Interviewer: The surface this nanobody covers is a histidine-rich patch of loops, strands and helical turns on a DUF2513 domain-containing protein from Pseudomonas.

The target is: MKRDWELVREILLDIEALDKGHHFFPHRIENHSSDSVSYHLHLLEQAGLVECADHRPLSGELVRIGKALTLTGHDLLDLIRDENLWVLKKAFLTEHLGGITIDALKTTMALYPSDSGASFNVSRHAQNDAVFN

The starting nanobody is: QVQLQESGGGLVQAGGSLRLSCAASGSTSGIQIMGWYRQAPGKQRELVAHSSNDGWTRYADSVKGRFTISRDNAKNTVYLQMNSLKPEDTAVYYCNAIALVTPNTLEDYWGQGTQVTVSS

Here is the predicted structure of the unmutated complex.
Amino acid sequence: MKRDWELVREILLDIEALDKGHHFFPHRIENHSSDSVSYHLHLLEQAGLVECADHRPLSGELVRIGKALTLTGHDLLDLIRDENLWVLKKAFLTEHLGGITIDALKTTMALYPSDSGASFNVSRHAQNDAVFN
Amino acid sequence: QVQLQESGGGLVQAGGSLRLSCAASGSTSGIQIMGWYRQAPGKQRELVAHSSNDGWTRYADSVKGRFTISRDNAKNTVYLQMNSLKPEDTAVYYCNAIALVTPNTLEDYWGQGTQVTVSS
């Protein structure tokens, strides 16, 4: 299965919104298969972004259940949470880097130029003076 | 441990209605999801509906618009209102609970099942 960054963003948002004592189950996302959601949960856990628990259903393979975001998971979500900026950053990364990676999101979000004044304009101005460091 | 007790199954004419109930007892504080599965003869057990402890619900496509899952948290009881029943709804209906057994592991608990038979 290929990475789906819209699905990643949706999972992170849904896990952040959990009340105490609640867990994120793959069936919660109706427009994606449970296999696809479980695959993305597995990737996010491997990357240290979410904490998971395991469920083995009666007739299926082990399923990852989302418990909480890690600190690193919160930091990543904060880079992609704003829908308007996210649309612009996806287009930029896809066009100029051929795809999206966590490292590219961390680095390129800090350096993204604002052609329309709708994105990282403050960051770009302060970037010339190393504002993010 | 979680114990589940189902009730409300029976024989009904096509187009009729039934309401299933499932009461949970024992270590109920760890329950994340309660719901219903069904198994027709010669078929695999399939999901009918889930209700999470935060109010999220999910239905099998075959029952959407006809079945409604609901919860009474004070009684640790989940209900399945089954309307516009069809002969293909004939099955044993099992209550299911998914609960934490450790901080990192969830397990299924099952009722004994209740027969629903829809005659044409």

Numbering is sequential along each chain. How do they meet?

Designer: CDR1 and CDR2 face the target between Gly21 and Arg28, while CDR3 runs along the strand around its Asp54. All structures and binding effects here are predictions from modelled interfaces, not measurements. Each candidate is compared with the template, the best design so far.

Interviewer: What do the swaps W56S and N104Y do?

Designer: Predicted binding is weaker, with no reliable placement of the binder. In the template, Trp56 in CDR2 rests against target His27 and Arg28, and Asn104 in CDR3 hydrogen-bonds to target Lys67. Losing the broad ring or the small amide could be responsible.

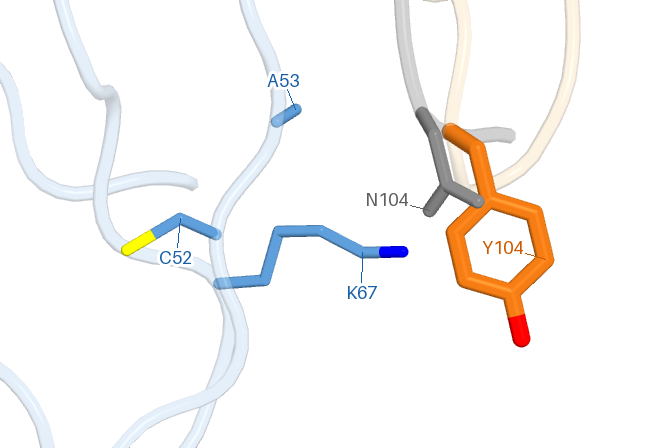
N104Y laid onto the earlier pose near target Cys52, Ala53 and Lys67, with the old side chain gray, the new orange and the target blue. Only one of the repeated predictions is pictured each time, with dashes for its possible hydrogen bonds; the description keeps to bonds found in a majority of the models.

Interviewer: And N53L with N104L?

Designer: Modelled binding weakens, and the pose is again uncertain. Binder Asn53 hydrogen-bonds to the backbone of target Gly21, and Asn104 to Lys67. Leucine side chains can make neither bond.

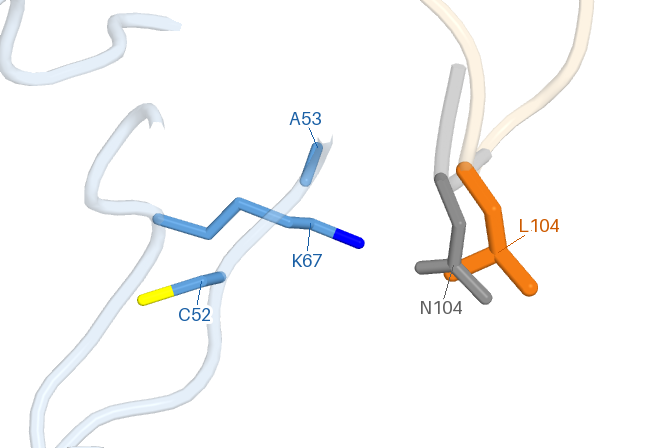
N104L near target Cys52, Ala53 and Lys67.

Interviewer: How about Q32N and N53S?

Designer: Predicted binding is stronger, so this becomes the template. Asn32 in CDR1 keeps glutamine's hydrogen bonds to target Gly21 and His23, while Ser53 trades the Gly21 bond for one to His22. Binder Leu106 also gains a backbone bond with target Arg56. Shorter polar side chains may let the loops settle better.

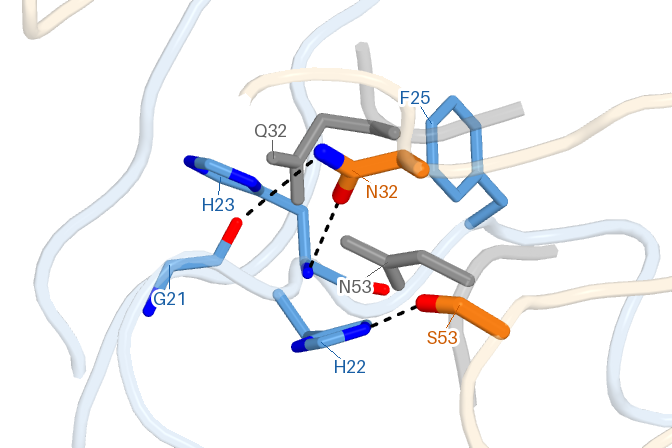
Q32N and N53S with target Gly21, His22, His23 and Phe25.

Interviewer: What happens with I33L and I98E?

Designer: Binding is expected to be far weaker, and no dependable pose emerges. Both isoleucines lie against target Phe25, with Ile98 also meeting His55. A carboxylate in that greasy spot is the likelier problem, though the swaps aren't separated.

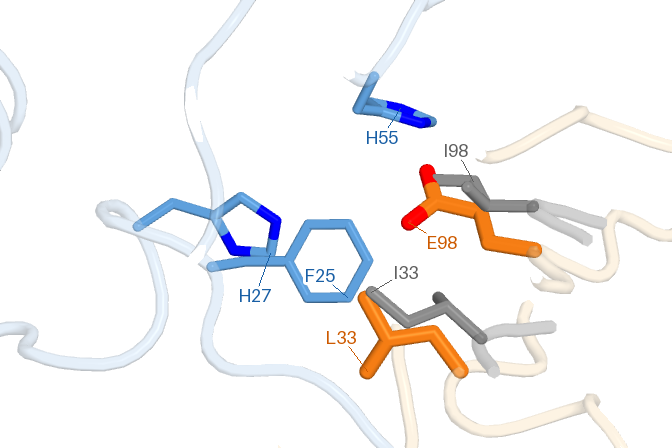
I98E and I33L near target Phe25, His27 and His55.

Interviewer: Take L100Q and P103E, in CDR3.

Designer: These strengthen predicted binding and are carried forward. Gln100 only grazes target Gly21 and His23, where leucine leaned on His23, and Glu103 brushes Lys67 as proline did. Elsewhere, binder Trp56 gains contact with Phe25 and Arg58 with Glu30. An acid near lysine may help, but the contacts don't clearly explain the gain.

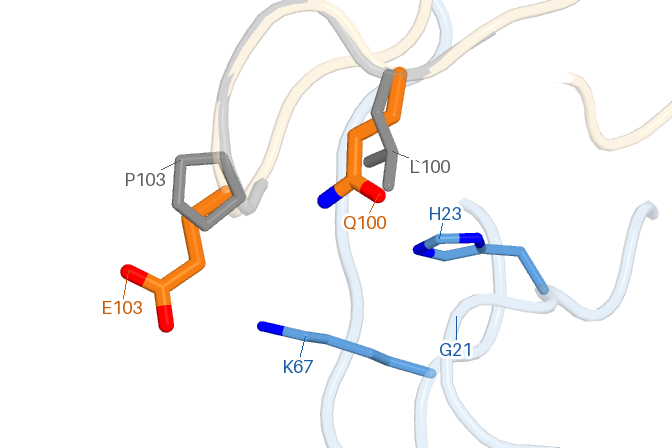
L100Q and P103E with target Gly21, His23 and Lys67.

Interviewer: What about N104R and D108W?

Designer: Computed binding is much weaker, without a trustworthy pose. Arginine would put a positive charge by target Lys67, and tryptophan removes the carboxylate through which binder Asp108 hydrogen-bonds to His55. Either could hurt.

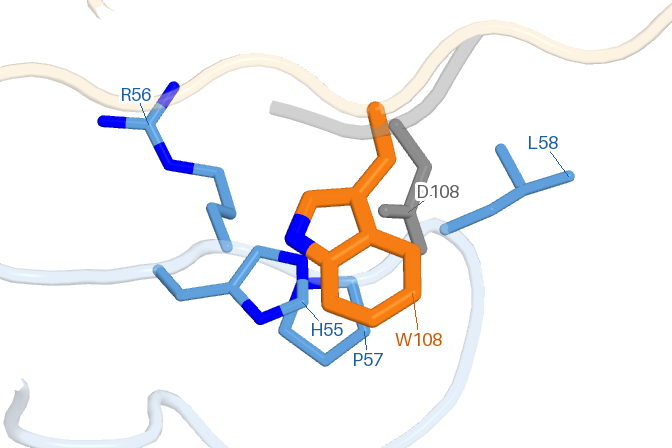
D108W laid onto the earlier pose near target His55, Arg56, Pro57 and Leu58.

Interviewer: And N32T with E107N?

Designer: The prediction is far weaker binding. Thr32 loses asparagine's hydrogen bonds to target Gly21 and His23 and its contact with Phe25. Position 107 in CDR3 only skims the target before and after, so the missing amide at 32 seems the larger loss.

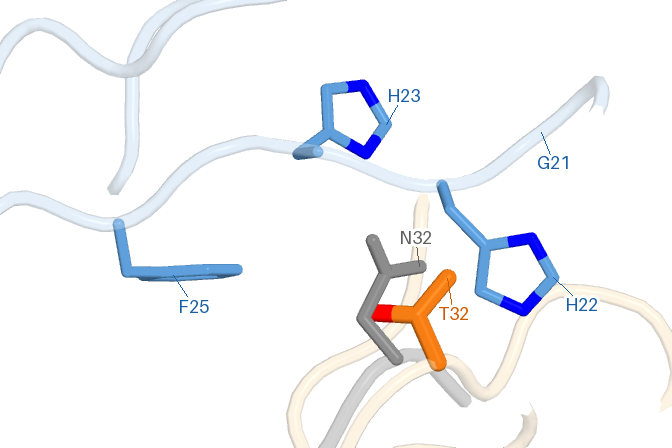
N32T with target Gly21, His22, His23 and Phe25.

Interviewer: How do D54N and R58F fare in CDR2?

Designer: They weaken predicted binding. Asn54 touches target His22 just as aspartate did. Phe58 still contacts His27 and Glu30, but lacks arginine's salt bridge to Glu30 and hydrogen bond to the His27 backbone, which probably accounts for the decline.

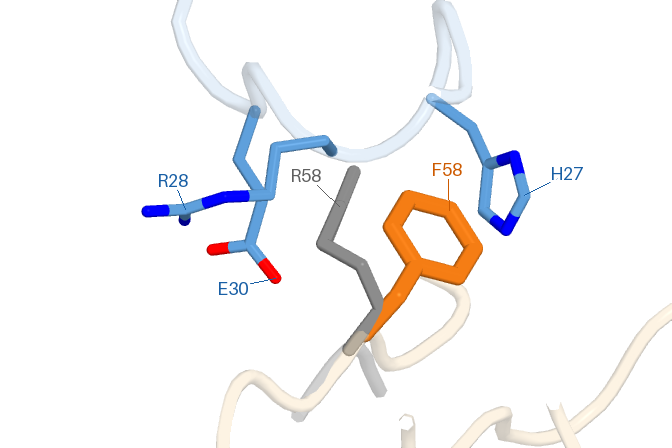
R58F with target His27, Arg28 and Glu30.

Interviewer: Suppose it's R58H and E103Q.

Designer: Modelled binding is weaker. His58 hydrogen-bonds to target Glu30, but the salt bridge and His27 contacts go, and binder Asn32 and Trp56 lose touch with Phe25. Gln103 stays at the fringe of Lys67, now uncharged. A hydrogen bond seems a poor substitute for arginine's charge and reach.

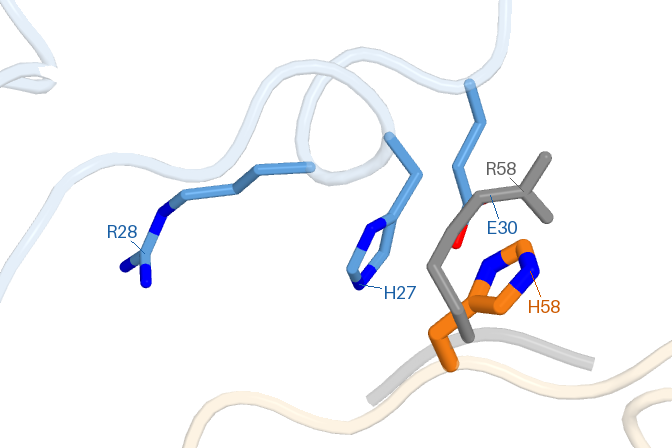
R58H with target His27, Arg28 and Glu30.

Interviewer: What comes of T105H and L106Q?

Designer: Much weaker predicted binding, with the pose unresolved. In the template, Thr105 lies against target Arg56. Leu106 nestles against His23 and Ile65 while its backbone pairs with target Asp54 and Arg56. A polar side chain there could unseat that stretch of CDR3.

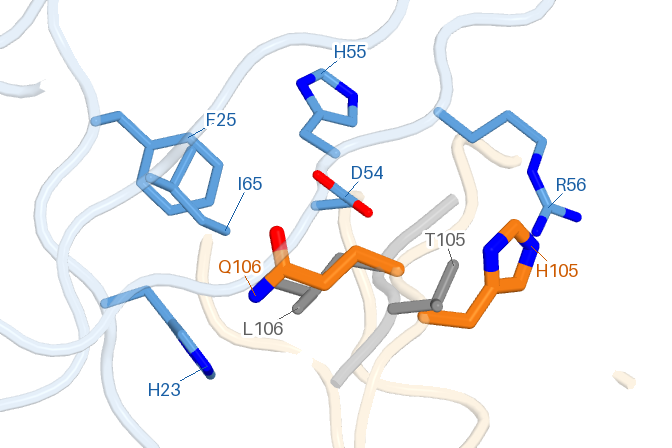
L106Q and T105H laid onto the earlier pose near target His23, Phe25, Asp54, His55, Arg56 and Ile65.

Interviewer: And I33T with W56F?

Designer: Expected binding falls sharply, and the binder can't be placed with confidence. Ile33 and Trp56 both contact target Phe25, with the tryptophan also spanning His27 and Arg28. Both replacements offer less nonpolar surface, a plausible cause.

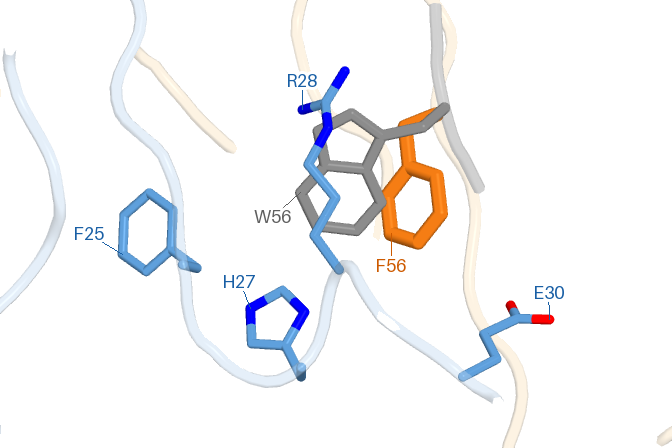
W56F near target Phe25, His27, Arg28 and Glu30.

Interviewer: What about R58Y and L106F?

Designer: Binding is predicted to be weaker. Phe106 touches more of the target, adding Phe25, Ala53 and His55, but loses the backbone bond to Arg56. Tyr58 gives up Glu30, and binder Asn32 loses its bonds to the Gly21 and His23 backbone. The extra packing apparently doesn't repay those losses.

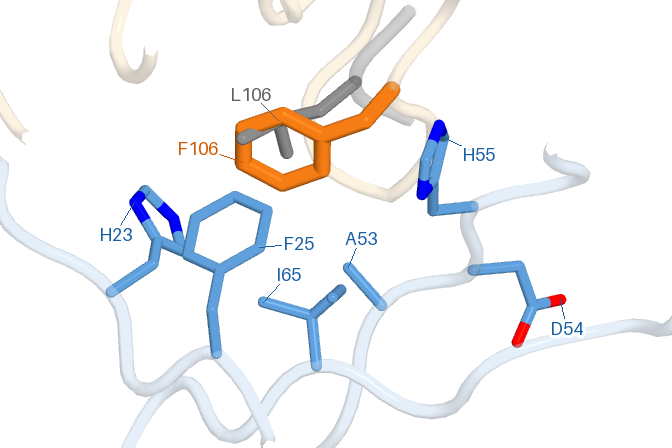
L106F with target His23, Phe25, Ala53, Asp54, His55 and Ile65.

Interviewer: How does L106N with D108E go?

Designer: It is far weaker in predicted binding and yields no credible pose. Asparagine puts a polar group where leucine met target Ile65. Glutamate keeps the charge at binder position 108, but its extra length may misalign the bond to His55.

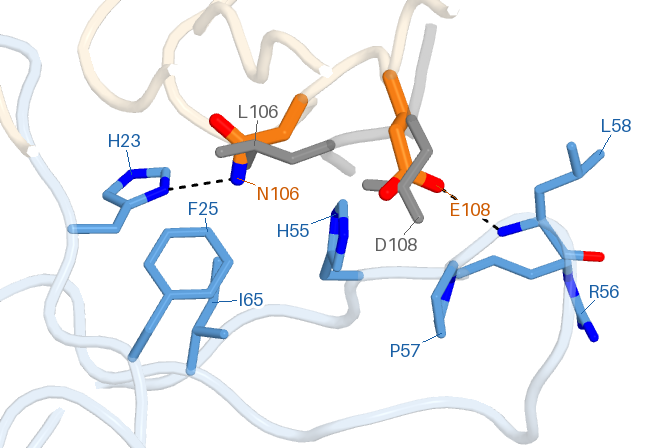
L106N and D108E near target His23, Phe25, His55, Arg56, Pro57, Leu58 and Ile65.

Interviewer: And W56L with T57I?

Designer: Computed binding weakens greatly. Leu56 reaches only target Arg28, dropping Phe25 and His27, and Ile57 loses threonine's faint contact with Glu30. Binder His50 also loses a hydrogen bond to His27. The large ring probably supports this whole region.

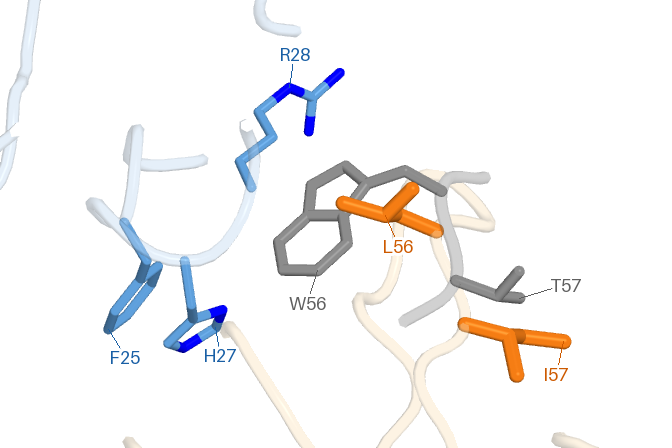
W56L and T57I with target Phe25, His27 and Arg28.

Interviewer: What do S53E and R58K do?

Designer: Predicted binding comes out weaker. Glu53 retains the hydrogen bond to target His22, but Lys58 only brushes His27 and makes no salt bridge with Glu30. That suggests the site needs arginine's branched guanidinium group as well as positive charge.

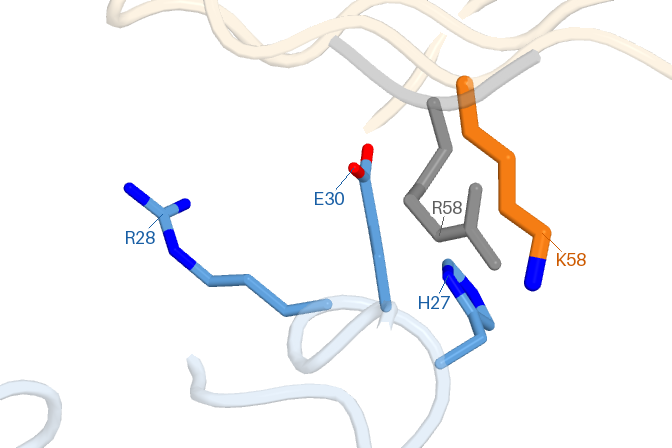
R58K with target His27, Arg28 and Glu30.

Interviewer: How about I33L with D54Q?

Designer: Modelled binding is stronger, making this the template. Leu33 keeps the contact with target Phe25. Where aspartate touched only His22, the longer Gln54 also reaches Leu18 and Asp19 and hydrogen-bonds to the Ala17 backbone, the likely source of the gain. Since leucine is tolerated here, I98E looks more responsible for the earlier loss.

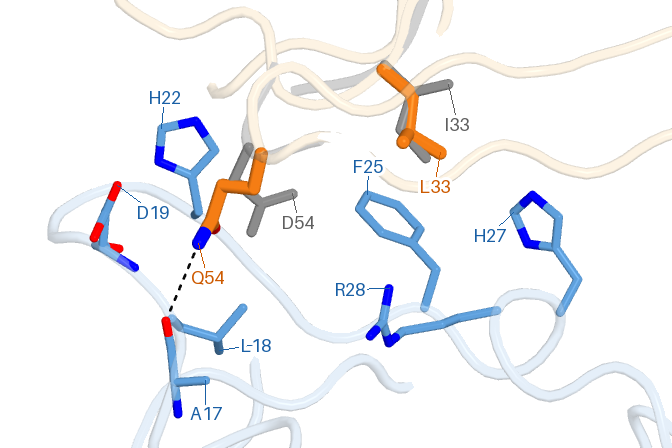
D54Q and I33L with target Ala17, Leu18, Asp19, His22, Phe25, His27 and Arg28.

Interviewer: And L106I with E107Q?

Designer: Far weaker binding is predicted, with no settled pose. In this template, Leu106 fits against target His23, Phe25 and Ile65, and Glu107 forms a salt bridge with target Arg56. Isoleucine branches closer to the backbone and may fit poorly, while glutamine removes the charge.

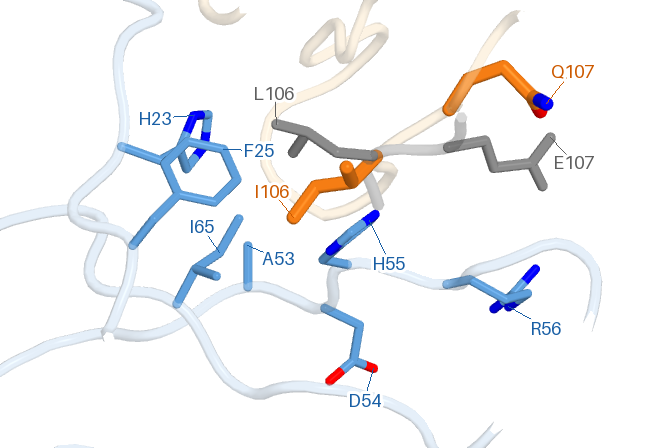
L106I and E107Q laid onto the earlier pose near target His23, Phe25, Ala53, Asp54, His55, Arg56 and Ile65.

Interviewer: What if L106I comes with D108L?

Designer: Predicted binding is again much weaker and the pose doubtful. Leu108 cannot make aspartate's hydrogen bond to target His55. The shared isoleucine is suspect, but it never appears alone.

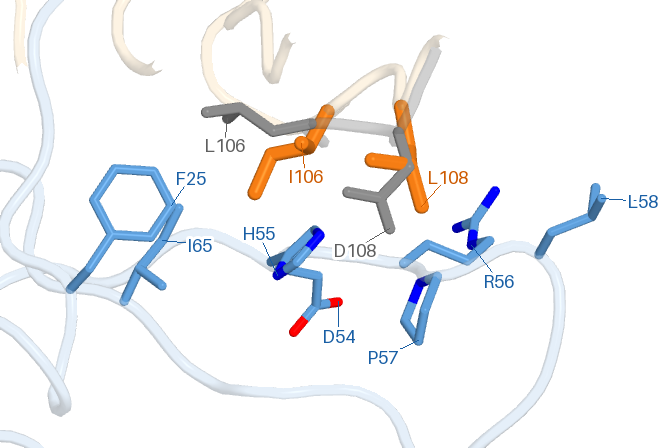
L106I and D108L laid onto the earlier pose near target Phe25, Asp54, His55, Arg56, Pro57, Leu58 and Ile65.

Interviewer: Which design is best overall?

Designer: The one carrying Q32N, I33L, N53S, D54Q, L100Q and P103E. Its predicted binding is far stronger than the start's, and its modelled interface is confident.

Its sequence is: QVQLQESGGGLVQAGGSLRLSCAASGSTSGINLMGWYRQAPGKQRELVAHSSSQGWTRYADSVKGRFTISRDNAKNTVYLQMNSLKPEDTAVYYCNAIAQVTENTLEDYWGQGTQVTVSS

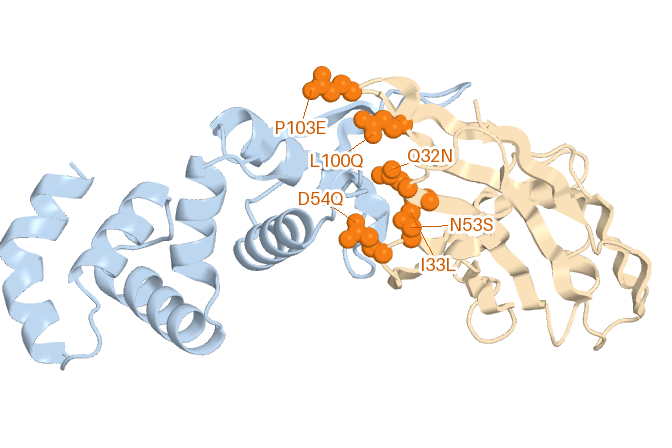
The final complex, with the target pale blue, the binder pale orange and the changed side chains as orange spheres.

Interviewer: So what does this target want from a binder?

Designer: The predictions favor a nonpolar core, with binder Leu33, Ile98 and Leu106 around target Phe25 and a tryptophan at 56 against Arg28. CDR3 should keep its backbone paired with the target's Asp54 and Arg56.

Around that core, they favor well-fitted polar groups: Asn32 for target Gly21 and His23, Ser53 for His22, Gln54 for the Ala17 backbone, Asn104 for Lys67 and Asp108 for His55. Opposite charges complete the interface, with binder Arg58 and Lys64 facing target Glu30, Glu103 facing Lys67, and Glu107 facing Arg56.

Because the swaps come in pairs, individual blame is inferred. Still, the predictions argue against making the core polar, shrinking Trp56, losing the amide at 32, or replacing Arg58, Asn104, Leu106 or Asp108.